Interviewer: The target is a rubrerythrin diiron-binding domain-containing protein from Planctomycetota: MAKITQQDKDKIIGEFETMKSFEESARDLYLKISSEPSVENQRIKNTFAVIAKDEQRHAEIVQKIINIISNAL

The starting design is an antibody Fv: VH: QVQLVQSGAEVKKPGASVKVSCKASGYTFTEHYLHWVRQAPGQGLEWVGWIFPFNGLTFYAQKFRGRVTMTRDTSISTAYMELSRLRSDDTAVYYCARLIGTKASGRVDRYPWGRGTLVTVSS VL: QAVLTQPPSVSGAPGQRVTISCTGSSSNIDDDYYVHWYQQLPGTAPKLLIYENSNRPSGVPDRFSGSKSGTSASLAITGLQAEDEADYYCQSYLWYTSTTVFGGGTQLTVL

Predicted complex (target, then binder):
Amino acid sequence: MAKITQQDKDKIIGEFETMKSFEESARDLYLKISSEPSVENQRIKNTFAVIAKDEQRHAEIVQKIINIISNAL
Amino acid sequence: QVQLVQSGAEVKKPGASVKVSCKASGYTFTEHYLHWVRQAPGQGLEWVGWIFPFNGLTFYAQKFRGRVTMTRDTSISTAYMELSRLRSDDTAVYYCARLIGTKASGRVDRYPWGRGTLVTVSS
Amino acid sequence: QAVLTQPPSVSGAPGQRVTISCTGSSSNIDDDYYVHWYQQLPGTAPKLLIYENSNRPSGVPDRFSGSKSGTSASLAITGLQAEDEADYYCQSYLWYTSTTVFGGGTQLTVL
């Protein structure tokens, strides 16, 4: 059985919270590009909207990992 | 402990600009969104925008686009909100806060509000 | 844009139960739409009261509770006390527009 201290648990959770923040910032950057009026190519705008949804899904996965660590370990 | 300490009250004339500061402590400033929210006397909370301090990415509520600029200085863990071309209806308390997005932990002290900065715009 | 609508005021006598509604103006918000509640006492910054629809932070009395059904959320206060007299705000974050939305606020008066 793994020996995980509360300090180890808190450190790992903190690292995943940081990862989540950066996934969210990438999402928001892509959303900004997809809505930018000076970007005229609609295919480019649509692609960034799709990629933004991927980053949101990644942030949600990271949140699930945080929840697992918080509750089970 | 996580804290947000804001600059003192300001009195400005219409047409001027104001720059409010928010110094963070107790957490890694660059890794978390910081929001600005204002409240006019007797009115509700009005979201102004956010900054992600790592890269300086910002997003502003539509009402403030063109008049607000949010910046930060990562070397002193401080965020700034500058509002230009002030009008009397910009009189408000301006808060910086870490706001909960979609989900948070159960720790309320990780999402503090500053105490607010009163900005008074009068002729 | 999405709007969160709250009644401007509610009132109750000490010991009574009151509820404060928070209704989205857009029905397009899906199941990952979370509502958070803040209490603001006179002259102070808002304080987190309920998060993620129904969770109570440490230190918040259990007479405060939250719920959400569809695009409508509710804050309930039972055993109303004089110190509950405050303004209450609901808040959500709309990730696909990168925006935070506050309700208009509800002034609670304890009679």

How does it sit?

Designer: Every pose and outcome here comes from computation rather than measurement. Numbering is sequential along each chain; binder residues carry VH or VL, and the rest are the target's.

The Fv lies against a helical surface. VH Y33 hydrogen-bonds to D28 and the backbone of E24 and S25, while VH F52 covers S21, F22 and S25. VH R110 forms a salt bridge with E17, and VL W95 rests against R27, K53 and Q56.

Interviewer: What affinity change is expected from VH Y33N, VH L57I and VL Y93N?

Designer: A large predicted decrease, with no reliable pose. Asparagine is probably too short to replace VH Y33's hydrogen bonds, though the other mutations may contribute.

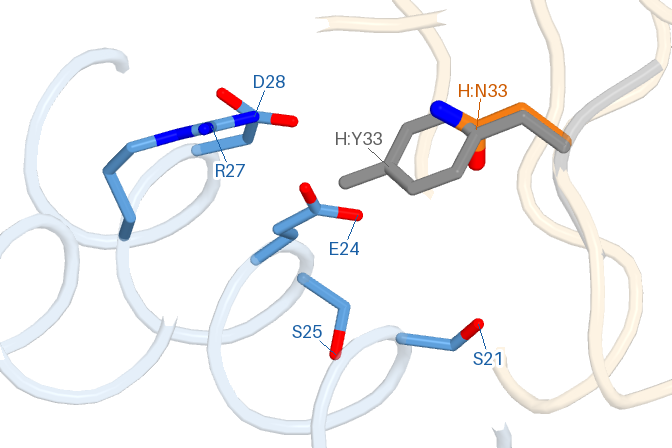
VH Y33N on the earlier pose near E24, S25 and D28, with the old side chain gray, the new orange and target residues blue. These views use one predicted model apiece and draw its polar contacts as dashes; the text follows the consensus of the predictions, so the two can differ.

Interviewer: Are VH F52R and VH T58A deleterious to binding?

Designer: Yes, severely, in the prediction, and the pose is uncertain. VH T58 bonds to K32 through its backbone, which alanine retains, so I suspect the charge replacing the ring against F22.

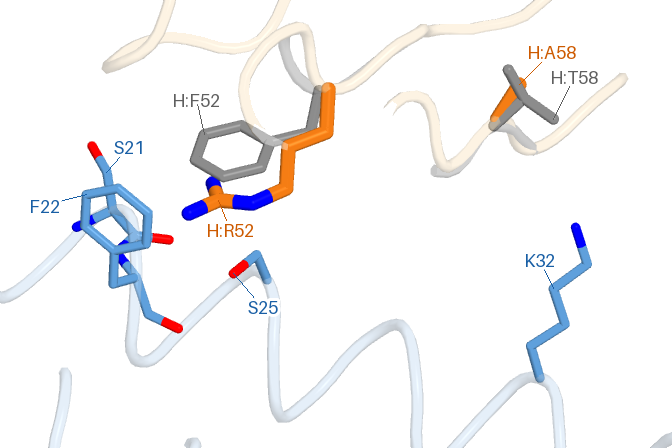
VH F52R and VH T58A on the earlier pose, near F22, S25 and K32.

Interviewer: Do VH Y33F and VH R110K give the target a stronger partner?

Designer: No, a far weaker one is predicted, without a dependable pose. Phenylalanine lacks tyrosine's hydrogen-bonding hydroxyl, and lysine may reach E17 less well. Either could matter.

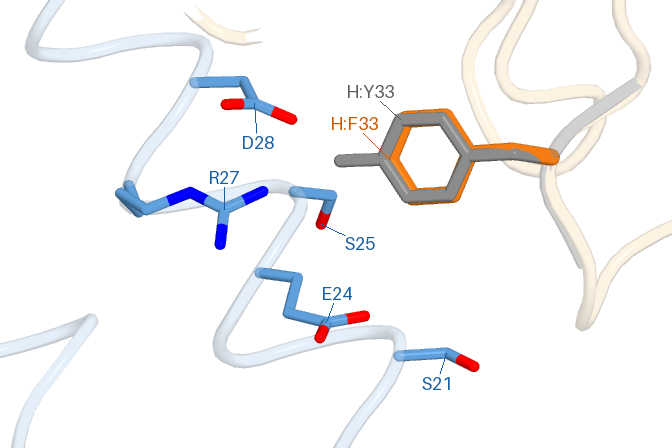
VH Y33F on the earlier pose, near E24, S25 and D28.

Interviewer: What do VH T58N and VL Y93F do to the strength of the complex?

Designer: Nothing notable is predicted. The backbone bond to K32 goes, while VL F93 settles against R27. The start remains the working design.

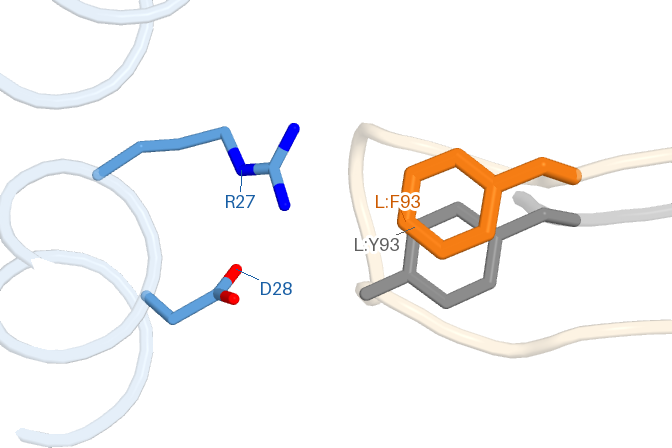
VL Y93F beside R27 and D28.

Interviewer: Does binding get worse or better with VH E31H, VH H32R and VH N55F?

Designer: Much better, by prediction, and this becomes the working design. VH H32 only grazes S21, whereas arginine forms a salt bridge with E17 and hydrogen-bonds to T18 and the G14 backbone. VH F55 adds packing against F22 and S25, and VH H31 trades a T18 hydrogen bond for F22 contact. Their shares can't be separated.

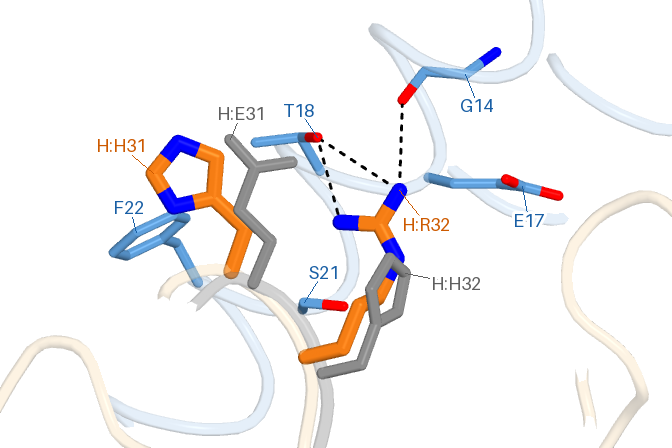
VH E31H and VH H32R near G14, E17, T18 and F22.

Interviewer: How should affinity change with VH F55L, VH G106Y and VL I29F?

Designer: An increase is expected, and all three carry forward. Where glycine has no lasting contact, VH Y106 hydrogen-bonds to Q6 and D10 and lies against I13 and S70. That plausibly outweighs reduced packing at VH 55 and lost bonds to G14 and R27. VL F29 stays off the target.

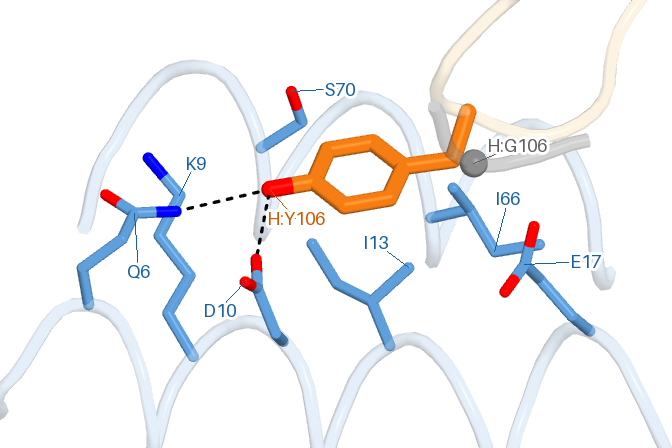
VH G106Y near Q6, D10, I13 and S70.

Interviewer: Do VH H31E, VH L55F and VH Y106G harm binding?

Designer: Yes, the predicted harm is large. VH E31 regains its T18 bond and VH F55 its packing, but apparently these cannot offset losing every VH Y106 contact.

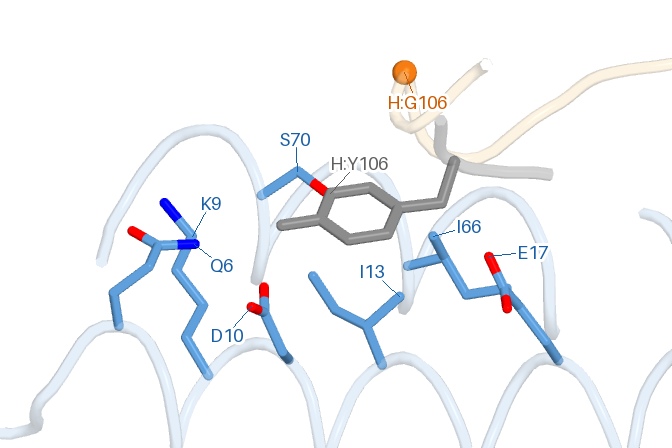
VH Y106G near Q6, D10, I13 and S70.

Interviewer: Would VH R32N, VH R110Q and VL Y96R make a stronger partner than the working design?

Designer: No, a weaker one, as modelled. Both salt bridges to E17 disappear, along with a T18 hydrogen bond, suggesting that neutral amides suit this acidic spot less well. VL 96 only brushes L31 either way.

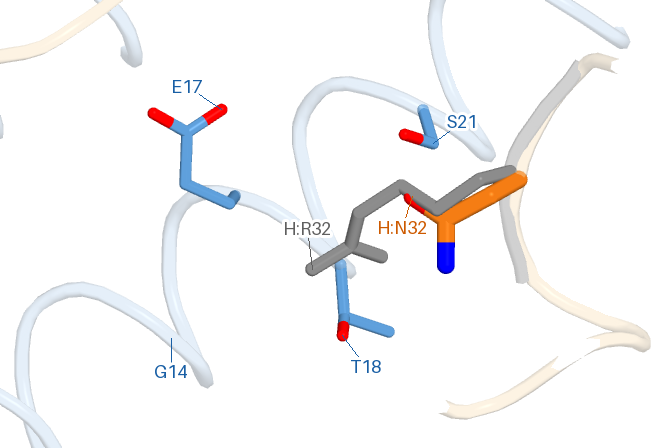
VH R32N near E17, T18 and S21.

Interviewer: How do VH Y33I, VL W95Q and VL S98Y affect the complex?

Designer: They are predicted to weaken it greatly, leaving no trustworthy pose. They replace two hydrogen-bond partners of D28 and the broad ring against R27, K53 and Q56; any of these losses could be responsible.

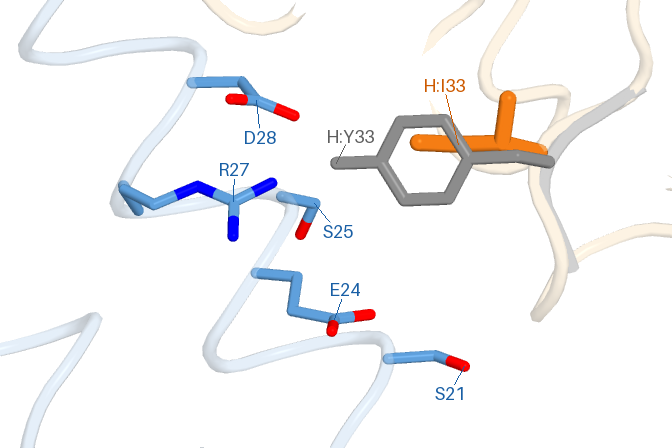
VH Y33I on the earlier pose, near E24, S25 and D28.

Interviewer: Is binding worse or better with VH F52L and VL Y96F?

Designer: Far worse, the prediction says. VH L52 keeps S25 but loses S21 and F22, and VH L57 loses L29. VL 96 remains marginal, so the missing ring at VH 52 is the likelier cause.

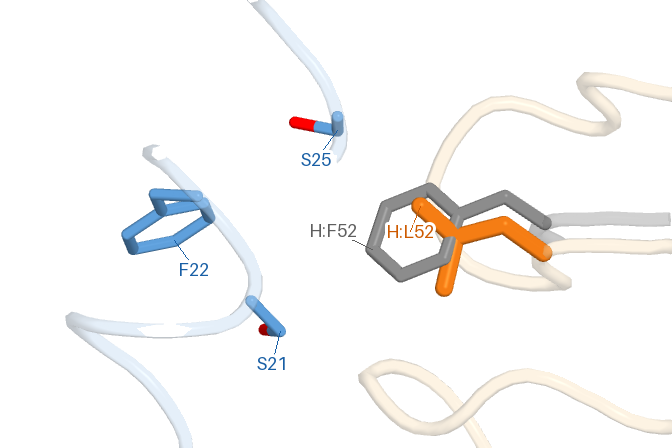
VH F52L beside S21, F22 and S25.

Interviewer: What is the expected affinity change for VH L55R with VH R107W?

Designer: None to speak of is predicted, so neither is kept. VH W107 exchanges a D10 salt bridge for packing along D10, I13, G14 and E17, while VH R32 loses its salt bridge and VH Y106 its Q6 bond. Gains and losses may cancel. VH R55 hardly reaches L29.

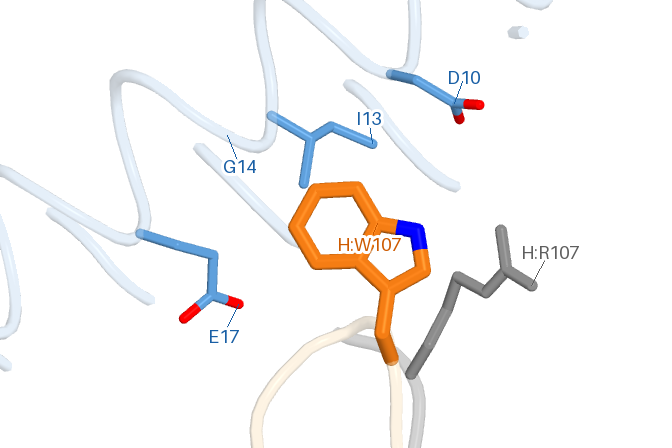
VH R107W near D10, I13, G14 and E17.

Interviewer: Are VH Y106I and VL W95F deleterious?

Designer: Yes, computed binding falls sharply. VH I106 keeps S70 but loses Q6, D10 and I13, and VL F95 loses K53. Smaller hydrophobic side chains seem unable to span these surfaces.

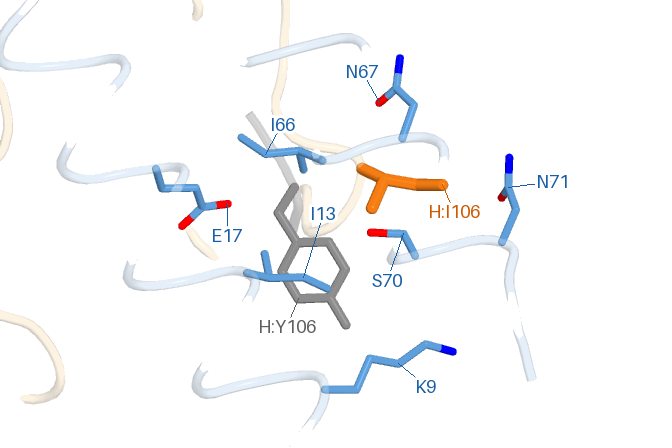
VH Y106I near I13, I66 and S70.

Interviewer: Does the target get a stronger partner from VH R32K, VH Y33H and VH F52M?

Designer: No, a much weaker one is expected. VH K32 keeps the E17 salt bridge but not the T18 bond, VH H33 holds only D28, and VH M52 merely skims S21 and S25. Each appears to do just part of the job.

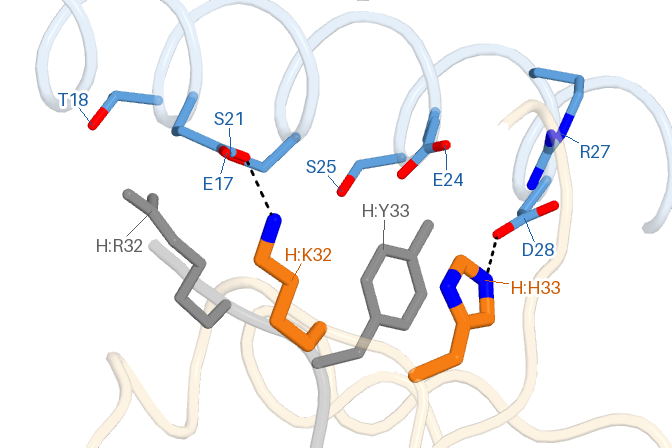
VH Y33H and VH R32K near E17, T18, E24, S25 and D28.

Interviewer: What do VH H31E and VH K103G do to the complex?

Designer: They strengthen it in the prediction, giving a new working design. VH E31 restores the T18 hydrogen bond. VH K103 scarcely meets K20, whereas glycine's backbone bonds to K20 and E24, perhaps because the loop can settle closer without a long, like-charged side chain. VH A104 gains E17 contact and VH Y106 gains I66, although VH R32 loses its salt bridge.

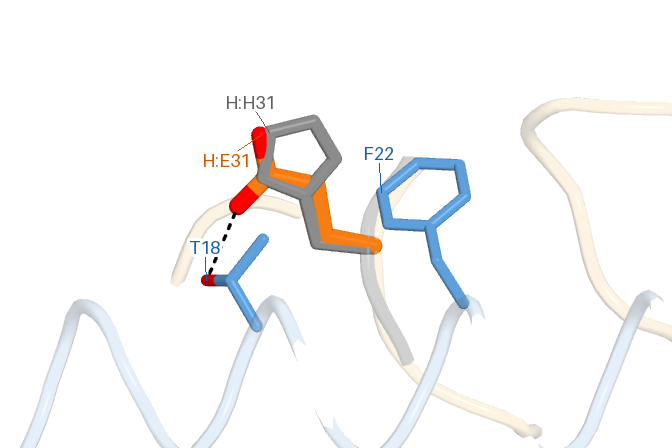
VH H31E beside T18 and F22.

Interviewer: Does binding get worse or better with VH T58R and VH A104Y?

Designer: Worse, as computed. VH R58 loses the backbone bond to K32. VH Y104 leaves E17 for Q63 and N67, and VH G103 and VH S105 lose their backbone bonds, suggesting that bulk rearranges the loop.

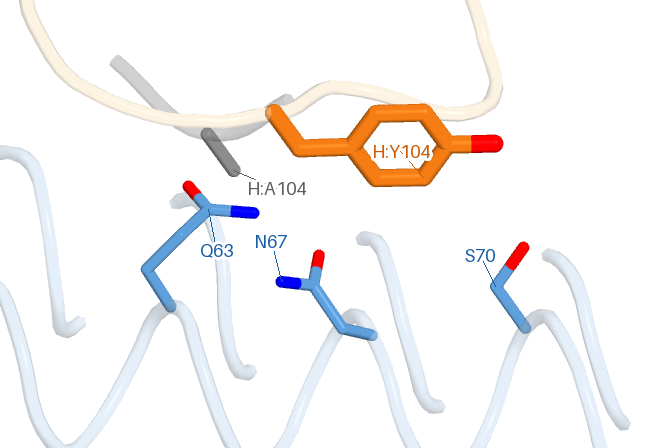
VH A104Y near Q63, N67 and S70, with the old binder laid onto the new pose.

Interviewer: What affinity change do you expect from VH F54Y, VH A104Q and VH S105N?

Designer: A predicted decrease. VH Y54 still meets F22, VH Q104 swaps E17 packing for an S21 hydrogen bond, and VH N105 loses the backbone bond to Q63. This stretch of loop may prefer small residues.

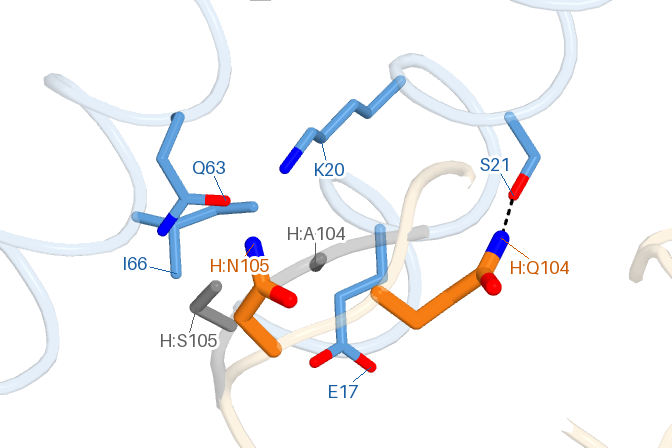
VH A104Q and VH S105N near E17, S21 and Q63.

Interviewer: Are VH Y106L, VL Y93R and VL S98G harmful to binding?

Designer: Yes, a steep loss is predicted. VH L106 retains only S70, and VL G98 gives up the D28 hydrogen bond. VL R93 gains a salt bridge to D28 but sits near R27, which probably repels it.

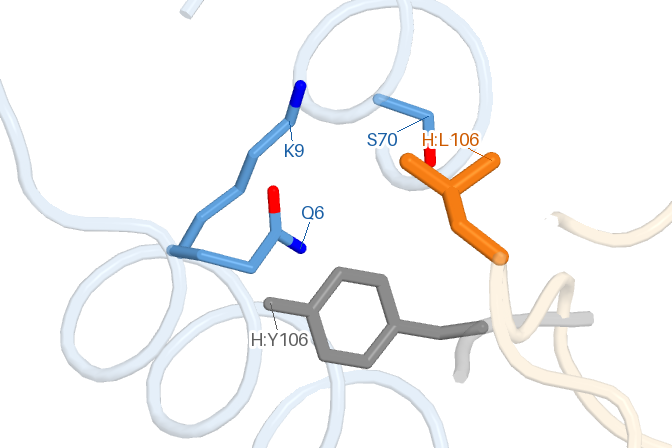
VH Y106L near Q6, K9 and S70, with the old binder laid onto the new pose.

Interviewer: Which design comes out best overall?

Designer: The one carrying VH H32R, VH N55L, VH K103G, VH G106Y and VL I29F. It is predicted to bind far better than the start, with a confidently modelled interface: VH: QVQLVQSGAEVKKPGASVKVSCKASGYTFTERYLHWVRQAPGQGLEWVGWIFPFLGLTFYAQKFRGRVTMTRDTSISTAYMELSRLRSDDTAVYYCARLIGTGASYRVDRYPWGRGTLVTVSS VL: QAVLTQPPSVSGAPGQRVTISCTGSSSNFDDDYYVHWYQQLPGTAPKLLIYENSNRPSGVPDRFSGSKSGTSASLAITGLQAEDEADYYCQSYLWYTSTTVFGGGTQLTVL

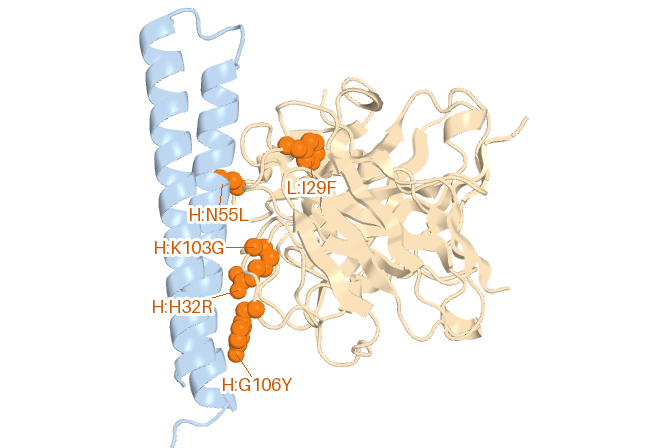
The final complex, with the target pale blue, the binder pale orange and side chains differing from the start as orange spheres.

Interviewer: What does this target want from a binder?

Designer: The predictions favor an aromatic core: tyrosine at VH 33 to bond with E24, S25 and D28, phenylalanine at VH 52 over F22, and tryptophan at VL 95 across R27, K53 and Q56. VH W50, VH F54 and VH L57 pack alongside, and VL S98 offers D28 a small hydrogen-bonding partner.

Beyond that core, they favor arginine at VH 32 for E17 and T18, small residues at VH 103 to 105 that allow backbone bonds, and tyrosine at VH 106 to reach D10, I13, I66 and S70.

They argue against shrinking the key aromatics, neutralizing the arginines near E17, crowding the small loop residues or placing positive charge beside R27. Because the mutations come in groups, each single-position preference remains an inference.